# Designing a minibinder against a SocA-like Panacea domain protein

The target, an antitoxin SocA-like Panacea domain-containing protein from Paenibacillus: MLIDKSQYSSVPSSIELLFENDKLDIMKILCLIYALSVKRQRYIKASEILFYFALVNYNLIGIFGGNDCITSPNLYFRFQARFKPLLISMEKLGLLELNANVFTKPEDIKFKITIKGRGFFEENKSEFFIELQEKYLETFELVKFTSENSKKLKEGKL

The starting binder, 84 residues long: SDKLKKRIERLLQLIDPLIPVLKKRIKEKDKKNEKKFKKQLRILRYLKRILKENKDIDEEEYEIIQVIVGTILADIILEELENQ

The predicted pose of the binder on its target:
């Protein structure tokens, strides 16, 4: 039953939602791939998806501006471990199409948004995801996905 | 600040339509998810009250609340997909 002061434990339960955010991360990834696909549908490397997800969602754009403070380096590292399983989950939900074979190296695995994935995002986007999409689009103009920039991000320069 | 005040207003606008969605799902007697929907509804009502009544919400508190609301939103929209 509800408890007086310890009912602020809804806040601790809410804090648990912050750490168990696979569904939010799925929607953030879908938003990203949708944004990357706005001009043309294409297969996108998992490494590119991770790169832009991290730049926007972990506030890492400052690495490339020279006056930066990485605010969530541990969250970035932990997300890398969860990242590919999340993409596979999205593929199983029919939101993404995987392009790989038995000879494909892990870094070369690619995903394309499906018709279902695009429709699902368009039917369910809210102001929250519209704002996130705008942040992704701005980031694509500020930082290009290159081998050099990917290396800088992985090395955690700061 | 004026920016934070506008962001709070937008967050309230995000919360408002979610409340009737959860009420409808609770009425639909989905026994598997009923506890979850009731908890989510309680959380959203609490957050709405805080956002409306607490004039001392700072940026860090706003960001935490925004993530909580975003998490509930994502659960609501993905729940239908996962059950199909």
């Amino acid at each position: 039953m509800l408890i007086d002061k310890s009912q602020y434990s809804s806040v601790p339960s809410s804090i648990e939602l912050l750490f168990e955010n696979d569904k939010l991360d799925i929607m953030k990834i879908l938003c990203l791939i949708y944004a990357l696909s706005v001009k043309r549908q294409r297969y996108i490397k998992a490494s590119e998806i991770l790169f832009y997800f991290a730049l926007v969602n972990y506030n890492l754009i400052g690495i490339f501006g020279g006056n930066d403070c990485i605010t969530s380096p541990n969250l970035y590292f932990r997300f890398q471990a969860r990242f590919k399983p999340l993409l596979i989950s999205m593929e199983k939900l029919g939101l993404l199409e995987l392009n790989a074979n038995v000879f494909t190296k892990p870094e070369d695995i690619k995903f394309k948004i499906t018709i279902k994935g695009r429709g699902f995002f368009e039917e369910n986007k809210s102001e929250f995801f519209i704002e996130l999409q705008e942040k992704y689009l701005e980031t694509f103009e500020l930082v290009k996905f290159t081998s050099e920039n990917s290396k800088k991000l992985k090395e955690g320069k700061l | 600040s004026d920016k934070l005040k506008k962001r709070i207003e937008r967050l309230l606008q995000l919360i408002d339509p979610l409340i009737p969605v959860l009420k409808k799902r609770i009425k639909e007697k989905d026994k598997k998810n009923e506890k979850k929907f009731k908890k989510q509804l309680r959380i959203l009502r609490y957050l709405k009250r805080i956002l409306k009544e607490n004039k001392d919400i700072d940026e860090e508190e706003y960001e935490i609340i925004q993530v909580i609301v975003g998490t509930i939103l994502a659960d609501i929209i993905l729940e239908e997909l996962e059950n199909q």

In the starting model, the binder's third helix lay across a largely hydrophobic target surface that included L24, I26, M27, F120, F128 and F129, with K23 supplying a positive charge. All structures and binding effects described here were computed, not measured. Each step mutated the binder and compared the result with the baseline, the best design up to that point.

## Step 1. E9K and Y46A

Together, E9K and Y46A were predicted to leave binding about the same. Binder position 9, in helix 1, made no lasting contact as either glutamate or lysine. In helix 2, Y46 had rested against target V11; alanine lost that contact, and the pose shifted. The tyrosine ring therefore seemed dispensable in this design. The starting sequence remained the baseline.

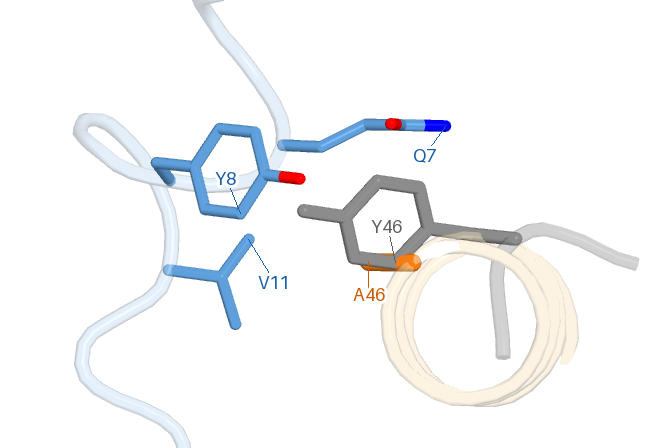
Y46A near target Q7, Y8 and V11, with the old side chain in gray, the new one in orange and target residues in blue. Each close-up shows one of several predicted models, with close polar atoms joined by dashes; the text counts only contacts that most of the models share.

## Step 2. A74Y and E79W

The helix 3 mutations A74Y and E79W were predicted to weaken binding. A74 had nestled against target K23, L24 and M27, while E79 formed a salt bridge with K23. The variant could not be placed reliably on the target. A bulky ring may have crowded the space around position 74, and tryptophan could not replace the negative charge at 79. Neither mutation was kept.

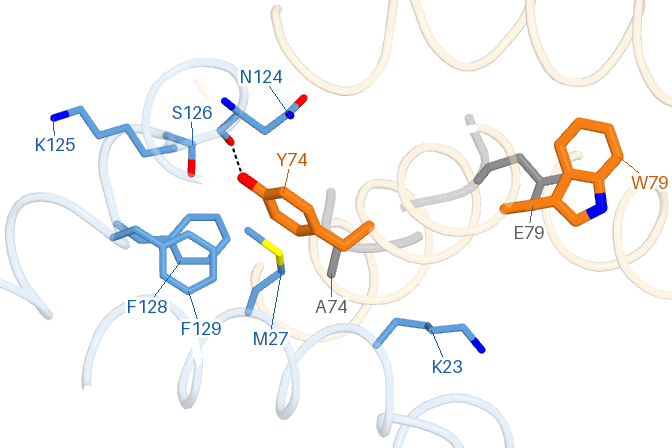
A74Y and E79W with target K23, M27, F128, F129 and neighboring residues.

## Step 3. A74L and E79S

With A74L and E79S, predicted binding weakened sharply, and the pose was again uncertain. Like step 2, this pair enlarged the alanine beside target L24 and M27 and removed a charged partner of target K23. Crowding, the missing salt bridge or both could explain the two results. The baseline stood.

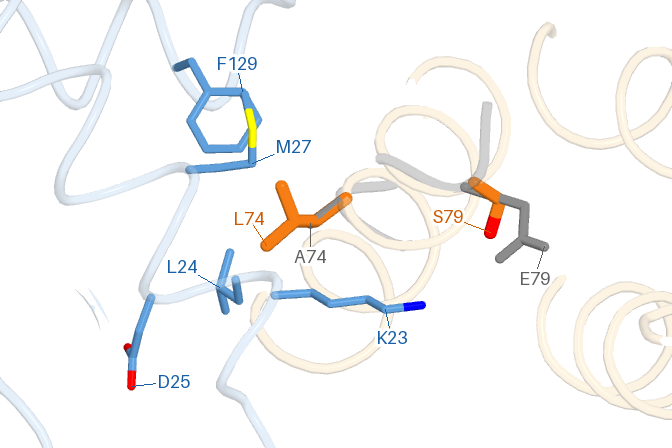
A74L and E79S, laid onto the earlier design's pose, beside target K23, L24, D25, M27 and F129.

## Step 4. I68K and G70F

I68K and G70F, both in helix 3, were predicted to strengthen binding. G70 had only grazed target L24 and F128, whereas phenylalanine settled against S126, F128 and F129. I68 had contacted target S14, and its lysine replacement merely brushed V11 and I15. Placing a ring against an aromatic patch was the likelier source of the gain, although it was not tested alone.

The pose also shifted. Binder R7 took over from R10 in pairing with target E131, and binder E82 reached target L93. Binder L73 and A74 lost touch with target F129 and M27, respectively. Both mutations entered the baseline.

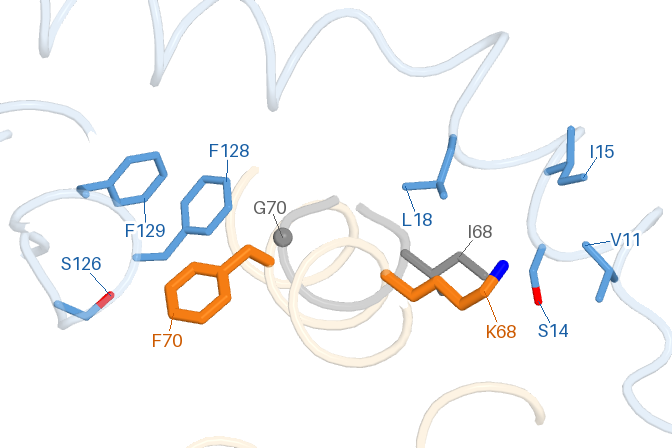
G70F and I68K with target V11, S14, I15, L18, S126, F128 and F129.

## Step 5. Y46F and E82I

Combining Y46F with E82I was predicted to weaken binding greatly. Y46, in helix 2, had come to lie against target Y8, and E82, near the end of helix 3, against target L93. The variant had no dependable pose. Because position 46 had tolerated alanine in step 1, suspicion fell on the loss of glutamate at 82, but that earlier test involved a different pose. Both mutations were discarded.

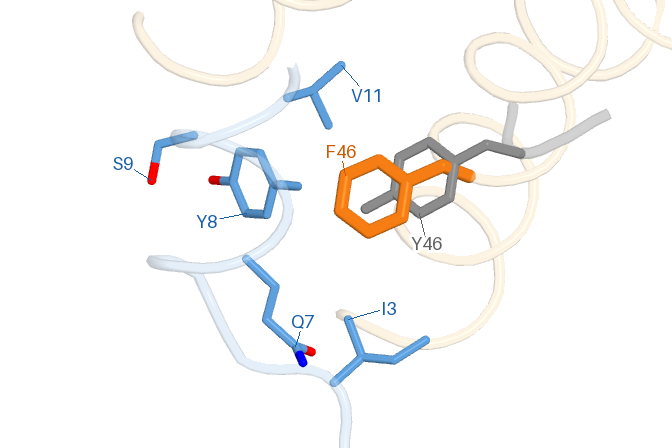
Y46F near target I3, Q7, Y8, S9 and V11.

## Step 6. L78W and Q84K

A large loss of binding was predicted for L78W with Q84K. L78, in helix 3, had sat among target K23, I26, M27 and F120, while Q84, at the binder's tip, had no stable partner. The new complex could not be modelled with confidence. Tryptophan was plausibly too large for a hollow that accommodated leucine. The baseline was retained.

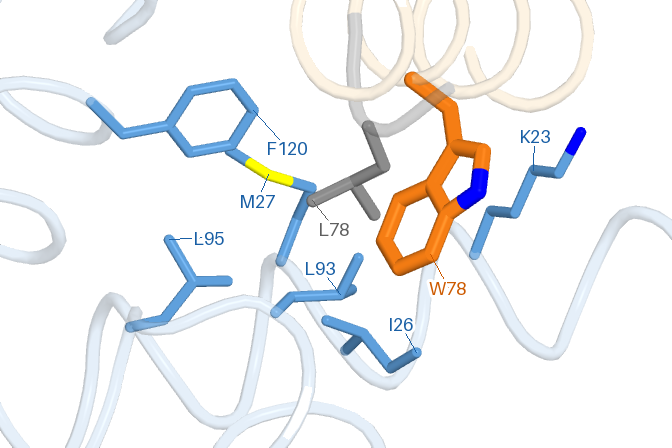
L78W among target K23, I26, M27, L93, L95 and F120.

## Step 7. I72V

On its own, I72V made no appreciable difference to predicted binding. Although position 72 belonged to helix 3, neither side chain touched the target consistently, so trimming a methyl group apparently cost little. The baseline kept isoleucine.

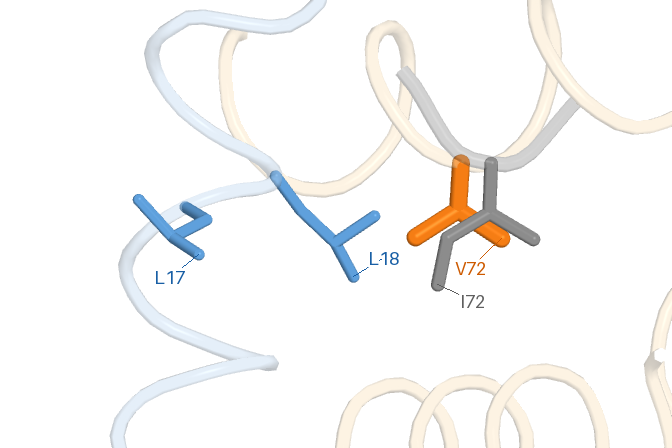
I72V near target L17 and L18.

## Step 8. R10H and N54Y

R10H and N54Y were predicted to weaken binding severely. In the baseline, R10 of helix 1 formed a salt bridge with target E127, and the loop residue N54 made no regular contact. The variant's placement was unreliable. Histidine, shorter than arginine and mostly uncharged, would be a poor partner for glutamate, though the new tyrosine may also have contributed. The pair was dropped.

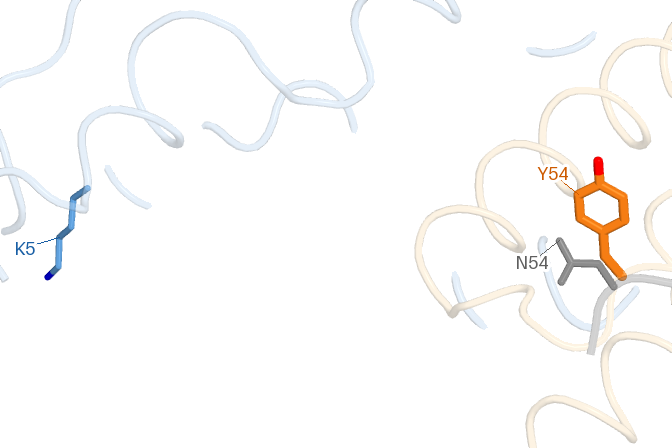
N54Y near target K5.

## Step 9. L81M and E82D

Predicted binding fell steeply with L81M and E82D. At the end of helix 3, L81 had fitted against target L95, K116 and F120, and E82 against L93. No trustworthy pose emerged. Methionine is more flexible than leucine, and aspartate is shorter than glutamate and less suited to helices, so either could have loosened this end of the interface. Neither was carried forward.

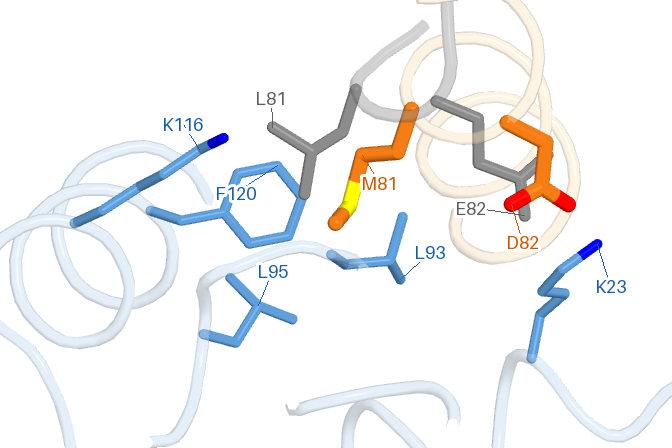
L81M and E82D, laid onto the earlier design's pose, with target K23, L93, L95, K116 and F120.

## Step 10. E63R and I64V

The pair E63R and I64V was predicted to strengthen binding. Neither helix 3 position had previously held a steady contact. With the pose shifted, R63 formed a salt bridge to target E131, while V64 still had no partner. Reversing the charge near an acidic part of the target offered a reasonable explanation, although valine's share was unknown. This variant became the baseline.

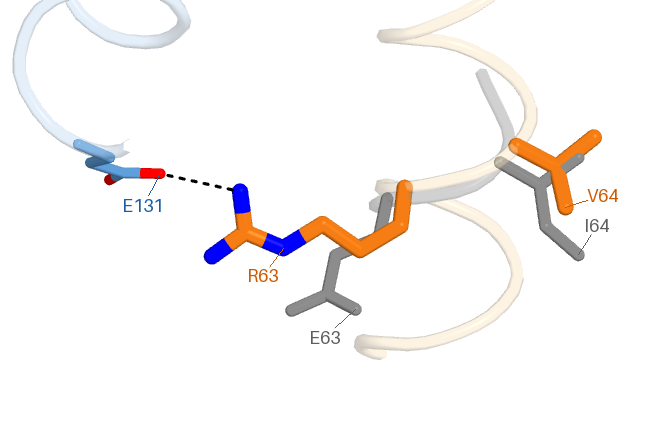
I64V and E63R with target E131.

## Step 11. R10H and V67F

When R10H was paired with V67F, binding was predicted to weaken markedly. In helix 3, V67 had only skimmed target L24 and F128, and phenylalanine made fuller contact with F19 and L24. The pose shifted, also moving binder K36 away from the like charge of target K23. These seemingly favorable changes came with the loss of the R10 salt bridge, as histidine scarcely reached target E127. R10H was common to this step and step 8, which implicated it without isolating it. The baseline was unchanged.

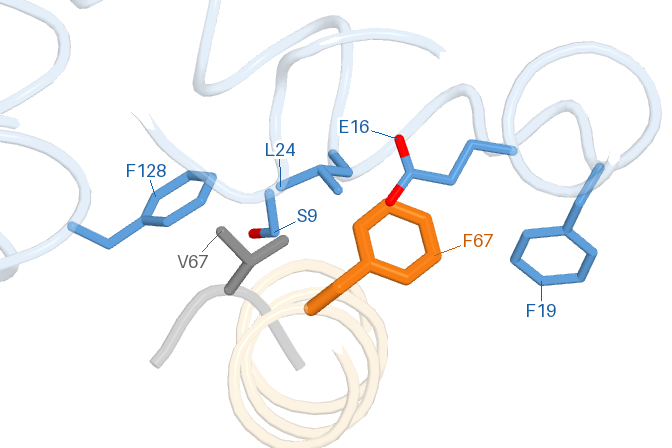
V67F with target S9, E16, F19, L24 and F128.

## Step 12. R7Y and I77L

R7Y with I77L was predicted to weaken binding substantially. R7, in helix 1, had formed salt bridges with target E127 and E131, and I77, in helix 3, had lain against target M27, F120 and N124. The variant's position on the target was left in doubt. Tyrosine removed the positive charge, a plausible cause, but leucine's different branching could also have mattered. Both were set aside.

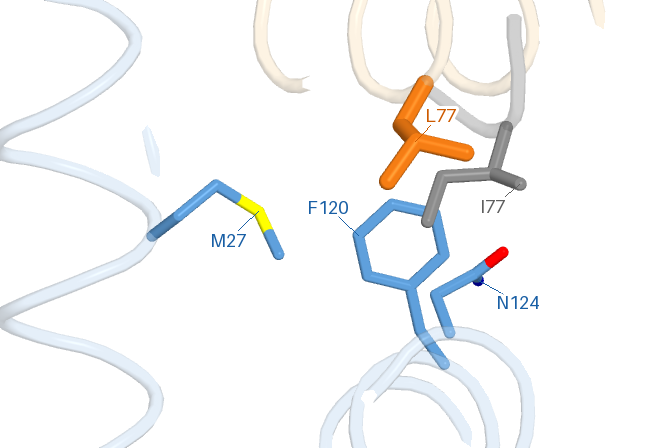
I77L beside target M27, F120 and N124.

## Step 13. F70Y

The single mutation F70Y was predicted to strengthen binding greatly. Tyrosine preserved the helix 3 ring's contacts with target S126, F128 and F129, and added hydrogen bonds to S126 and the backbone of E127 and F128. Here the gain could be assigned to one change, an added hydroxyl group. It probably suited this spot because polar atoms bordered the aromatic patch. Y70 joined the baseline.

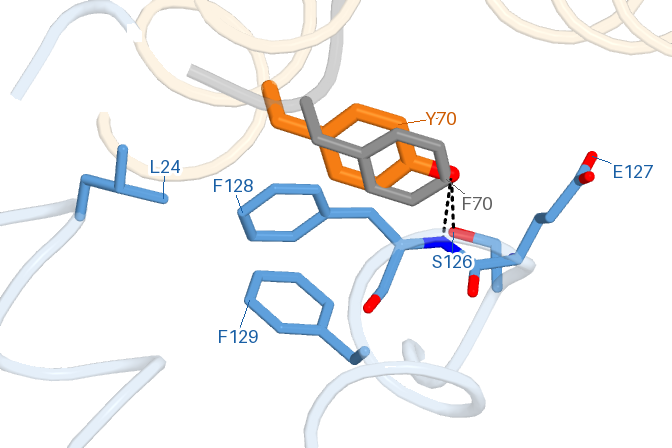
F70Y with target L24, S126, E127, F128 and F129.

## Step 14. K24A

Predicted binding was essentially unaffected by K24A. This helix 1 position of the binder made no persistent contact as lysine or alanine. The pose shifted, for reasons the contacts did not reveal, and the mutation was not adopted.

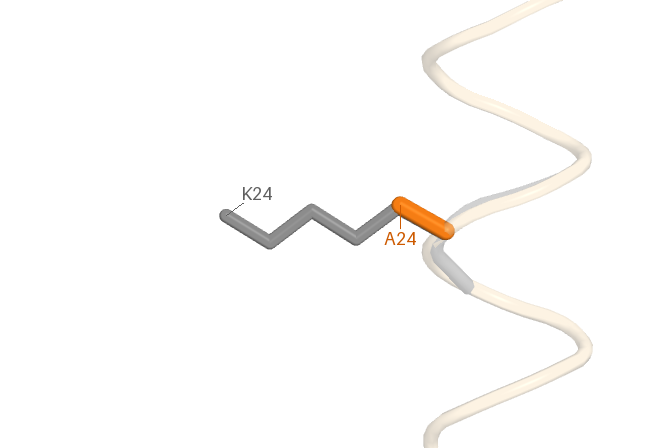
K24A, with the old binder laid onto the new pose and no target residue close enough to be drawn.

## Step 15. V67Y and T71I

V67Y and T71I, a turn apart in helix 3, were predicted to strengthen binding. Where valine had made only glancing contact, Y67 spread across target I15, E16, F19, L24, K28 and F128 and hydrogen-bonded to K28. T71 had touched target N21; isoleucine kept that contact and added F19 and L24. Binder V64 and K68 also came against target F19, while D75 lost its close packing with target K23.

Better coverage of the hydrophobic surface around F19 and L24 probably helped, with credit belonging to the pair. The contrast with V67F in step 11 could not be attributed to the hydroxyl, since both the accompanying mutation and the baseline differed. Both mutations were kept.

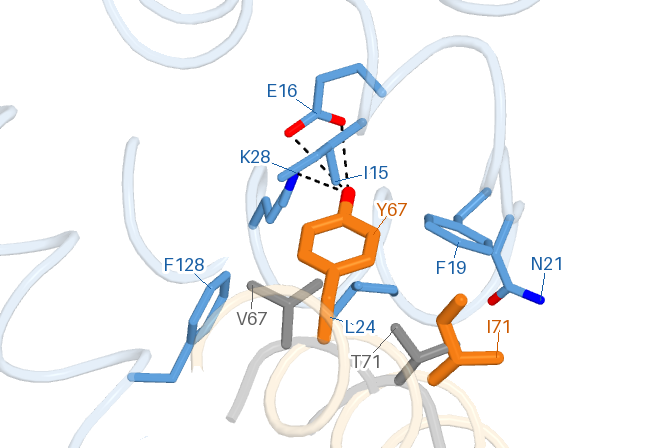
V67Y and T71I with target I15, E16, F19, N21, L24, K28 and F128.

## Step 16. I77V

I77V was predicted neither to strengthen nor to weaken binding noticeably. Valine maintained the helix 3 contacts with target M27, F120 and N124, suggesting that a slightly smaller branched side chain sufficed. The baseline kept isoleucine.

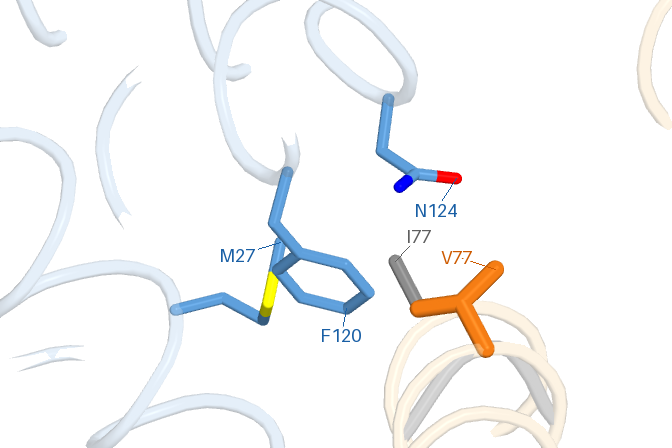
I77V against target M27, F120 and N124.

## The final design and the target's preferences

The best design came from step 15 and carried E63R, I64V, V67Y, I68K, G70Y and T71I. Its interface was modelled confidently, and it was predicted to bind far more strongly than the starting design.

Its sequence: SDKLKKRIERLLQLIDPLIPVLKKRIKEKDKKNEKKFKKQLRILRYLKRILKENKDIDEEEYRVIQYKVYIILADIILEELENQ

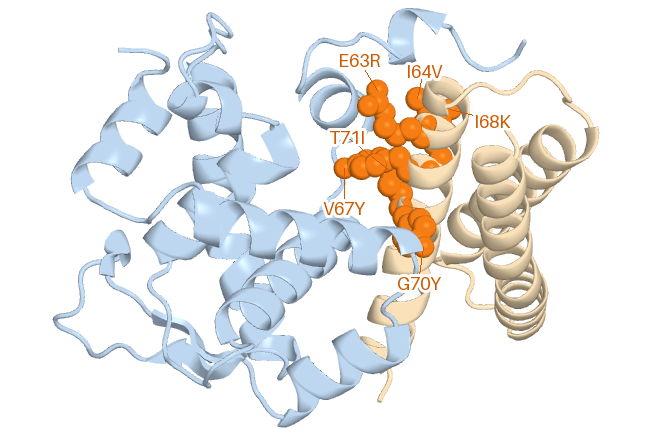
The final complex, with the target in pale blue, the binder in pale orange and side chains that differ from the start as orange spheres.

The predictions favored an interface carried by helix 3. The clearest preference was for tyrosine at binder position 70, with its ring against target F128 and F129 and its hydroxyl by the S126 loop. Tyrosine at 67 and isoleucine at 71 together covered target F19 and L24. Farther along, the favored designs kept a small residue at 74, isoleucine or valine at 77, and leucines at 78 and 81 against the surface around target M27 and F120.

Around this core, the predictions favored keeping binder D75 opposite target K23, glutamate at 82, and arginines facing target E127 and E131. Of those arginines, only R10 retained a steady salt bridge in the final model. They argued against enlarging positions 74 or 78, or replacing R7, R10, E79, L81 or E82, although each of these warnings rested on paired mutations.